User: The target is a lasso peptide biosynthesis B2 protein from Pseudonocardiaceae, and the binder is a nanobody.

Target sequence: MSTPIPLPPAARLSLVDRAVGLTAVGAARLIALTPPVVLMRLLRLLRTGARPATYREAARAREIVTSVSIMCAGEGCVQRSIATVVISRLRGSWPIWRSGVRHDPFRAHAWVEAEGHPVEEPETTTGYTPILSV

Starting nanobody: QVQLQESGGGLVQAGGSLRLSCAASGRIDDSYALGWFRQAPGTEREFVAAIRRSDGKTYYADSVKGRFTISIDKAKNTVYLQMNSLKPEDTAVYYCAAYRINSFGLPEVYWGQGTQVTVSS

Co-folded model of the target and the binder:
Amino acid sequence: MSTPIPLPPAARLSLVDRAVGLTAVGAARLIALTPPVVLMRLLRLLRTGARPATYREAARAREIVTSVSIMCAGEGCVQRSIATVVISRLRGSWPIWRSGVRHDPFRAHAWVEAEGHPVEEPETTTGYTPILSV
Amino acid sequence: QVQLQESGGGLVQAGGSLRLSCAASGRIDDSYALGWFRQAPGTEREFVAAIRRSDGKTYYADSVKGRFTISIDKAKNTVYLQMNSLKPEDTAVYYCAAYRINSFGLPEVYWGQGTQVTVSS
């Protein structure tokens, strides 16, 4: 064995977690295609009945999403954040879904919050003004 | 599309007050935020204040906190900026903006034509 190759992130997941993650990413792609006001309504409906997520629960859900989807690990912040709340909801909880804009220059970002903090986001996320919150 | 028309600018003495209005027309819904930006000659346009249409949450630049108040009349789709305790450094063209994040995850921004505010010493 001349060079060790790191295990891909998805290889650390159980079969159930991998299946849940792929399903959530697929659902998130469809939800993200809807106009923003429809997206808000869909997420509000999905949230119904859920308890607030802990940071650990939201972080685990986010980890599953980024482990099964290269786009969600990278530039796909909208799909990542939606898939994260979908997984959380399947497990009975809901982190706050937010999307926001920074104004200088105008840029957009989407993330989840739990226990008052952005979950596994760089500190620069605090510079975004939330426009949508569910 | 969204069209914005500002009014209420003018000349005012330092310490005075002025109220800006911005009438928004077109298809505006709760996915939008509305706000005010300003630009003095030789500077970049800077954020002043914003209000989230869905729940009325407000945001302010540090330079205007405690002096400026943003508000919205959703029935008229009109956003207001109440500017109190004005200073000469508040002199600028003030622009209304309406913005949201589109289906592609990118900012979608509409601007008004601007209204001049001049604060004399």

How does this design sit on the target?

Model: All structures and binding outcomes here are predictions from modelling, not measurements. Numbering is sequential along each chain, with no antibody scheme.

In the binder's CDR3, Tyr99, Ile101 and Pro107 cover a patch around target Val101 and Phe106. Binder Phe37, Val109 and Trp111 also meet that phenylalanine. CDR1 reaches target Pro36, Val37 and Ile131, while CDR2 lies along target Thr129 to Ile131.

User: What does S31A/Y99R/G105V do?

Model: The modelled interaction gets much weaker. Binder Ser31 originally rests on target Pro36, and binder Tyr99 lies against target Val101 and Phe106 while hydrogen-bonding to His103. The candidate has no reliable pose. A charge in that greasy patch may be costly, but the three mutations cannot be separated.

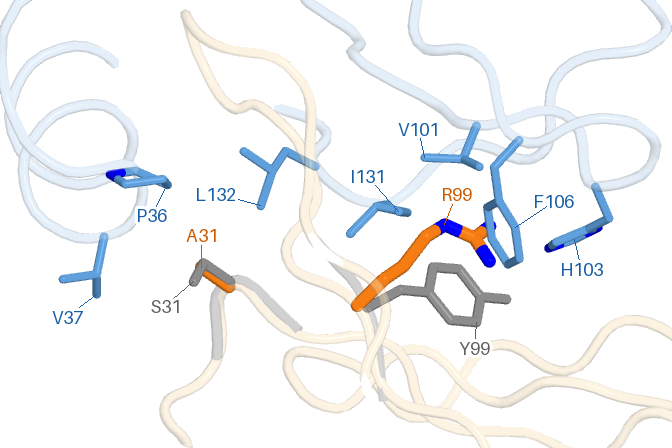
Y99R and S31A are overlaid on the earlier pose near target Pro36, Val101 and Phe106, with old side chains gray, new ones orange and target residues blue. Each close-up shows one of several predicted models, with close polar atoms joined by dashes; the description keeps to bonds found in a majority of the models.

User: And S31N?

Model: It brings a large predicted loss. Asparagine puts a bigger polar group where serine meets target Pro36, but with no dependable placement for the binder, the cause is unclear.

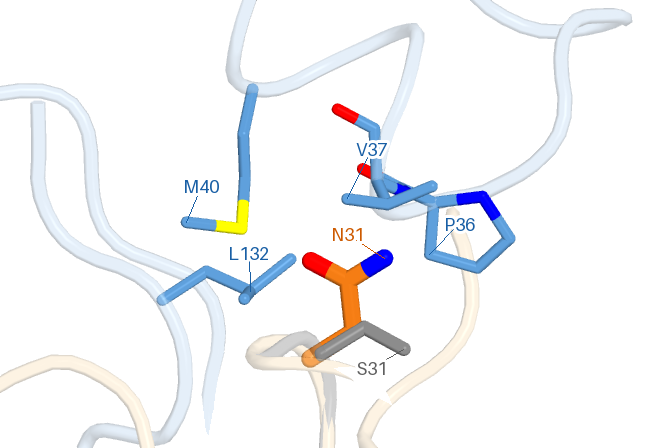
S31N is overlaid on the earlier pose beside target Pro36 and Leu132.

User: How does A33L/R52L/Y99F fare?

Model: It scores far below the start, and its binding mode is uncertain. Leucine adds bulk where binder Ala33 meets target Ile131. The other mutations remove groups capable of hydrogen bonding, where binder Arg52 bonds to the target's Pro130 backbone and binder Tyr99 to target His103. Any of these could matter.

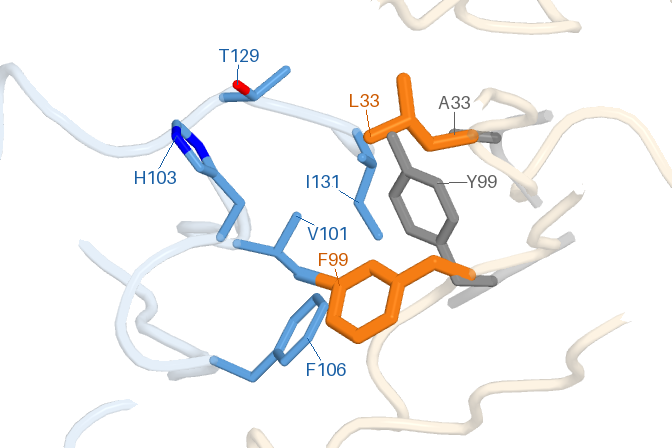
Y99F and A33L appear with target His103, Phe106 and Ile131.

User: What about S54P/L106F/P107N?

Model: The modelled interface deteriorates sharply, leaving no trustworthy pose. In the start, binder Ser54 and Leu106 only graze the target, whereas Pro107 sits against target Phe106 and Arg107. Trading its rigid ring for a polar amide is one plausible cause.

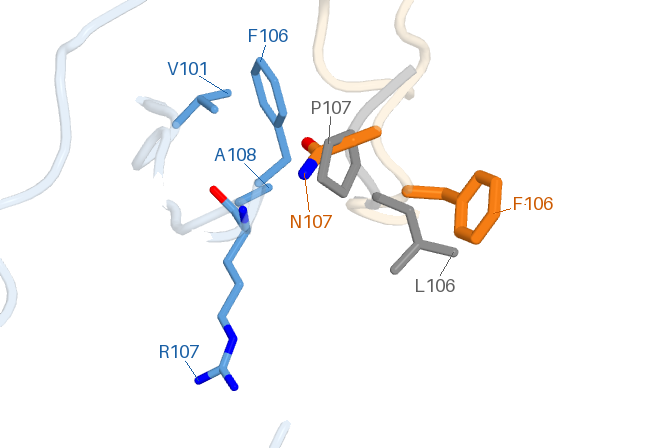
P107N and L106F are overlaid on the earlier pose near target Phe106, Arg107 and Ala108.

User: What happens with S31R/A33L/S103N?

Model: This is predicted to destabilize the complex greatly. All three side chains grow: at target Pro36, at target Ile131, and where binder Ser103 hydrogen-bonds to the target's Thr34 backbone. Crowding is possible, though the new contacts cannot be assigned.

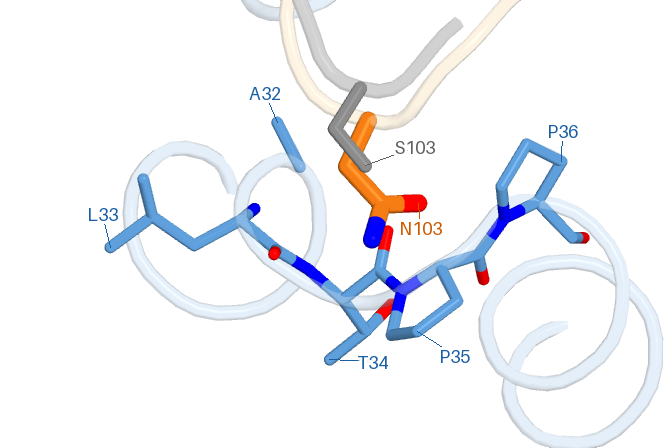
S103N is overlaid on the earlier pose beside target Thr34, Pro35 and Pro36.

User: And Y32R/I101L/S103T?

Model: The predicted loss is large, with no settled pose. Binder Tyr32 has no steady contact to lose, but Ile101 fits against target Ser99, Gly100, Val101 and Ala108. Leucine's different branching may spoil that fit, although either accompanying mutation could be responsible.

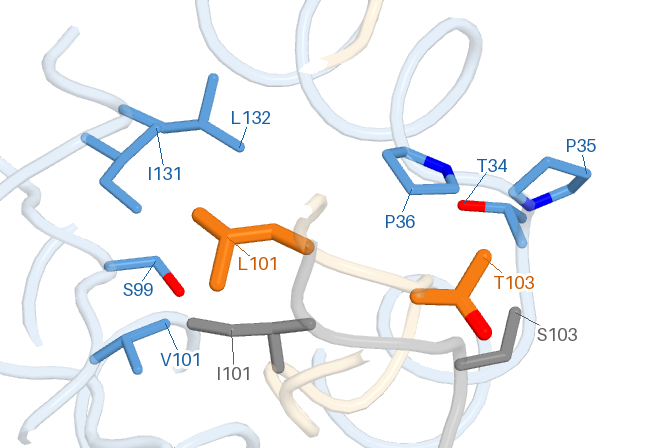
I101L and S103T appear with target Thr34, Ser99 and Val101.

User: What does S31N/A50N/R52V do?

Model: The modelled interaction gets stronger, making this the best design so far, and all three mutations carry forward. Binder Asn31 meets target Leu132 in place of Pro36. Binder Asn50 hydrogen-bonds to target Thr129, where alanine has no steady contact. Binder Val52 only brushes the target, giving up arginine's backbone hydrogen bond but removing a positive charge near target Arg98.

Elsewhere, binder Pro107 gains target Val101, binder Asp29 leaves target Val37, and binder Tyr99 loses its contacts with target His103. The new hydrogen bond and reduced repulsion may outweigh the losses, but neither is isolated. Since S31N alone scores poorly, its effect appears to depend on its companions.

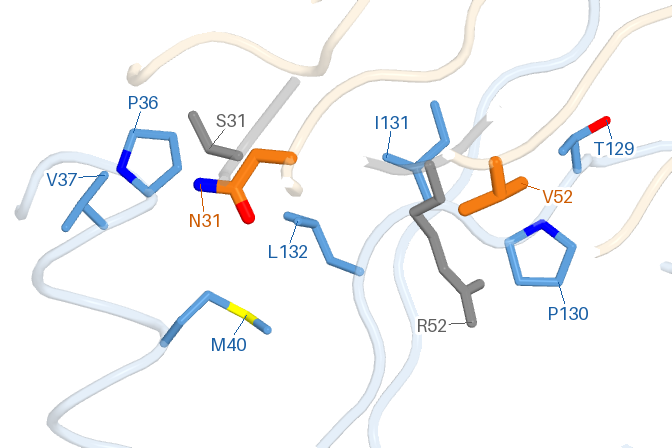
S31N and R52V appear with target Pro36, Pro130, Ile131 and Leu132.

User: How does P107H fare on that design?

Model: It scores far below it. The binder's proline nestles among target Val101, Phe106 and Arg107, while the histidine candidate cannot be placed reliably. Proline's compact shape or its restraint on the loop probably matters.

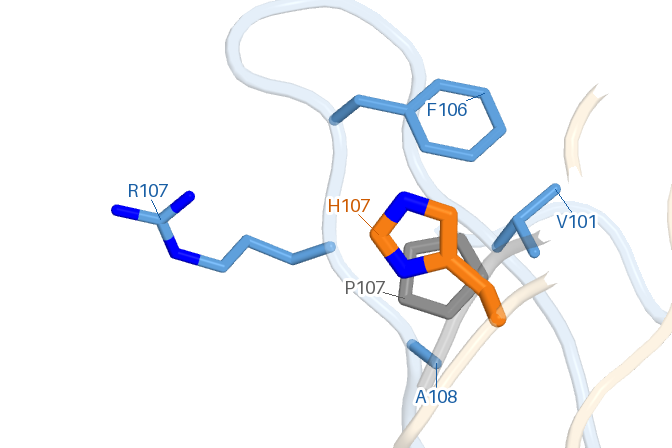
P107H appears with target Val101, Phe106 and Arg107.

User: And V52F?

Model: The modelled interface deteriorates badly. Valine makes only glancing contact with target Thr129, Pro130 and Ile131, yet phenylalanine yields no convincing pose. Light contact may not mean there is room for a rigid ring.

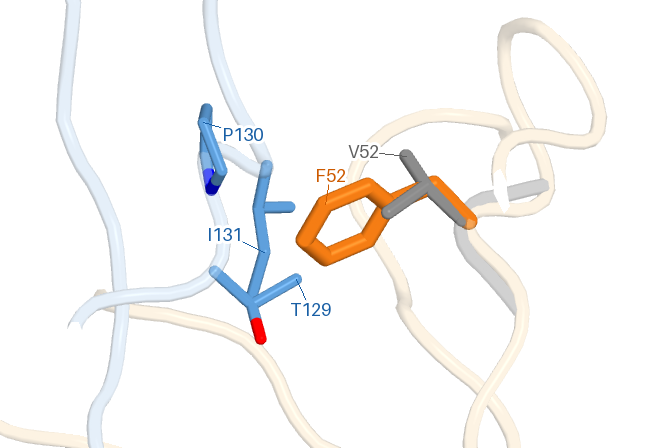
V52F is overlaid on the earlier pose beside target Thr129, Pro130 and Ile131.

User: What about Y99I?

Model: A large predicted loss follows. In the best design so far, binder Tyr99 spans target Val101, Phe106 and Ile131, whereas isoleucine reaches only Val101. Binder Glu44 also comes near the like-charged target Asp104. The shorter side chain seems unable to replace the ring's coverage.

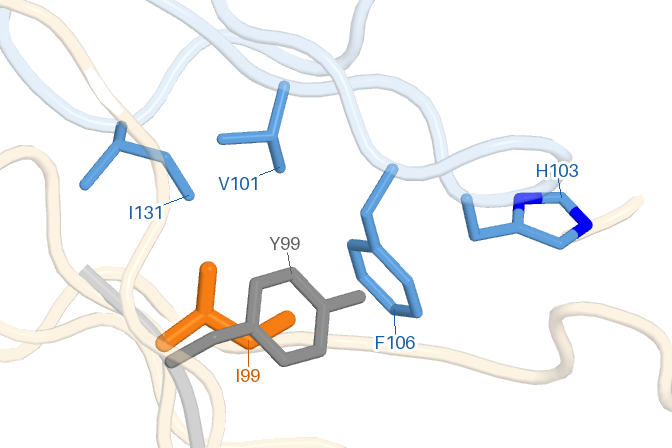
Y99I appears with target Val101, Phe106 and Ile131.

User: What happens with Y59R?

Model: It gives a predicted gain and is kept in the best design so far. Both tyrosine and arginine lie against target Thr129, so the contacts do not explain the difference.

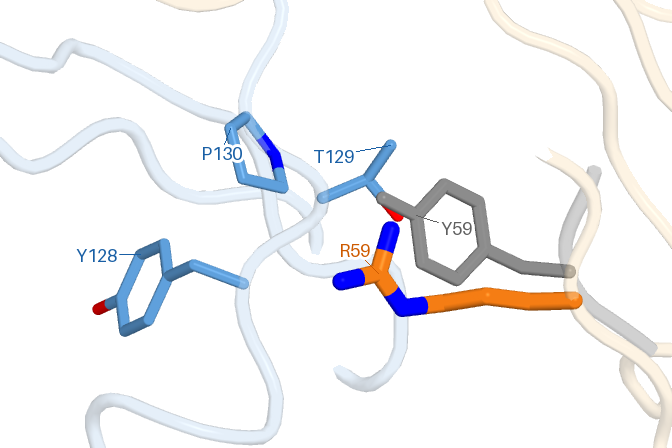
Y59R appears with target Tyr128, Thr129 and Pro130.

User: And R59Y/Y99H/L106F?

Model: The modelled interaction gets far weaker, and the pose becomes uncertain. This undoes the gain beside target Thr129, offers a smaller, more polar ring to target Val101, Phe106 and Ile131, and adds bulk near target Ala108. Each mutation's share is unknown.

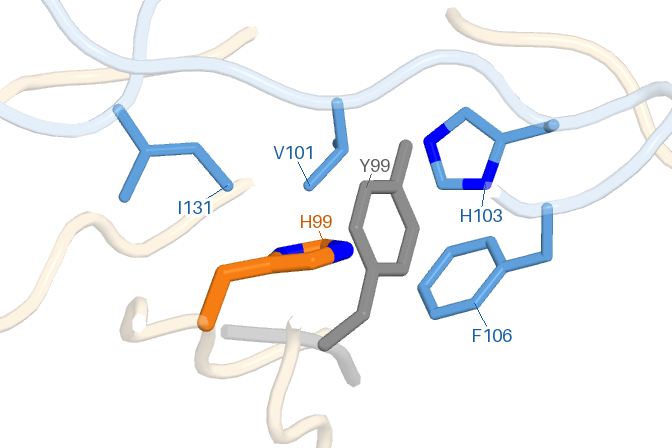
Y99H appears with target Val101, His103, Phe106 and Ile131.

User: How does N31L/S54T/P107L fare?

Model: It is predicted to destabilize the complex severely, with no clear binding mode. It replaces binder Asn31 at target Leu132, binder Ser54 at the rim, and the proline against target Phe106. Losing the proline is a reasonable suspect, given P107H.

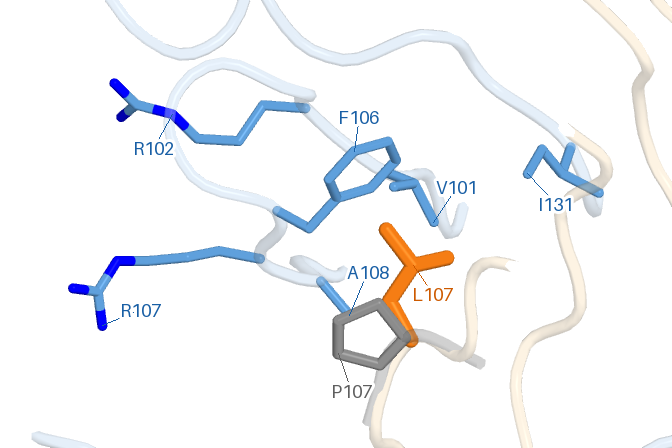
P107L is overlaid on the earlier pose near target Val101, Phe106 and Arg107.

User: What about D30S/N31V/P107V?

Model: This candidate scores far below the best design so far. Binder Asp30 only skims target Ile131, while the other two mutations again alter residues facing target Leu132 and Phe106. No reliable pose emerges. Valine is compact but lacks proline's backbone constraint, which may contribute.

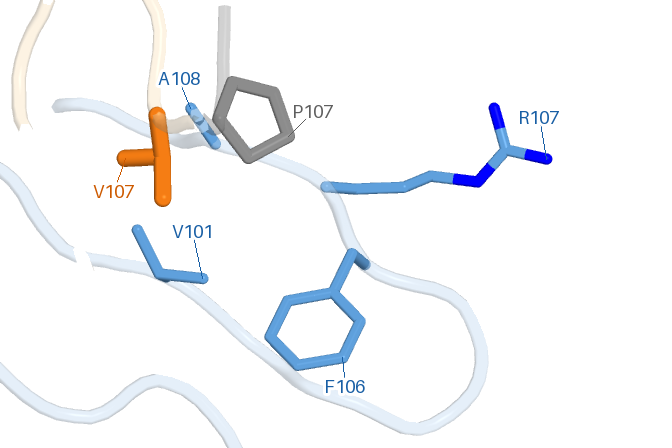
P107V is overlaid on the earlier pose near target Val101, Phe106 and Arg107.

User: What does Y32F/I101R/G105K do?

Model: The modelled interface deteriorates greatly, and the new contacts are unresolved. Long, charged side chains replace binder Ile101, against target Val101, and binder Gly105, close to target Ala108. They probably suit this nonpolar surface poorly, though neither is tested alone.

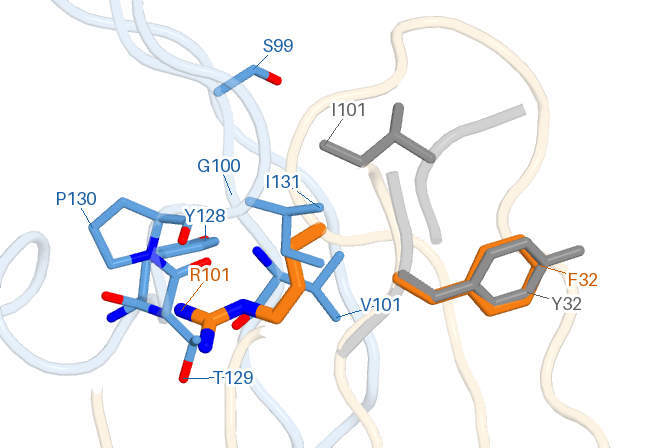
I101R and Y32F are overlaid on the earlier pose near target Ser99, Val101 and Ile131.

User: And S54K?

Model: The result is a large predicted loss. Binder Ser54 scarcely reaches target Ile131, and lysine leaves no dependable pose, so the contacts offer little explanation. Repulsion from nearby target Arg44 is one possibility.

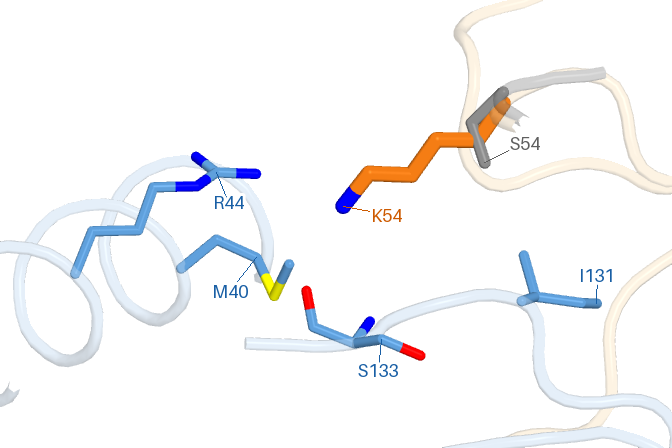
S54K is overlaid on the earlier pose near target Met40, Arg44 and Ile131.

User: Which design comes out best overall?

Model: The one carrying S31N/A50N/R52V/Y59R. It scores far above the start and has a confidently predicted interface.

Its sequence: QVQLQESGGGLVQAGGSLRLSCAASGRIDDNYALGWFRQAPGTEREFVANIVRSDGKTRYADSVKGRFTISIDKAKNTVYLQMNSLKPEDTAVYYCAAYRINSFGLPEVYWGQGTQVTVSS

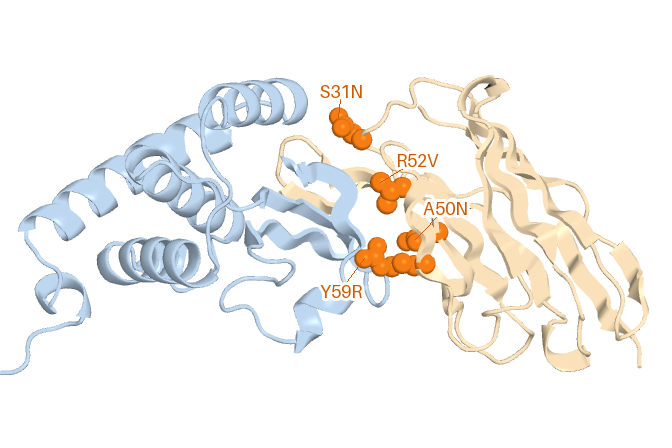
The whole final complex shows the target in pale blue, the binder in pale orange and the side chains that differ from the start as orange spheres.

User: What does this target want from a binder?

Model: The predictions favor a nonpolar core over target Val101, Phe106 and Ile131. On the binder, that means a broad aromatic Tyr99 and a compact, rigid Pro107, each supported by a single mutation. Hydrophobic Ile101 and small Ala33 also belong to the core, though they change only in combinations. Binder Phe37, Phe47, Val109 and Trp111, never varied, cover target His103 and Phe106.

Beside the core, the predictions favor binder Asn31, Asn50 and Val52 as a set, which supplies a hydrogen bond to target Thr129 and removes a like charge near target Arg98. They also prefer arginine to tyrosine at binder position 59. They disfavor isoleucine at binder position 99, histidine at 107, phenylalanine at 52, lysine at 54 and Asn31 on its own, and, less certainly, charged side chains in the core.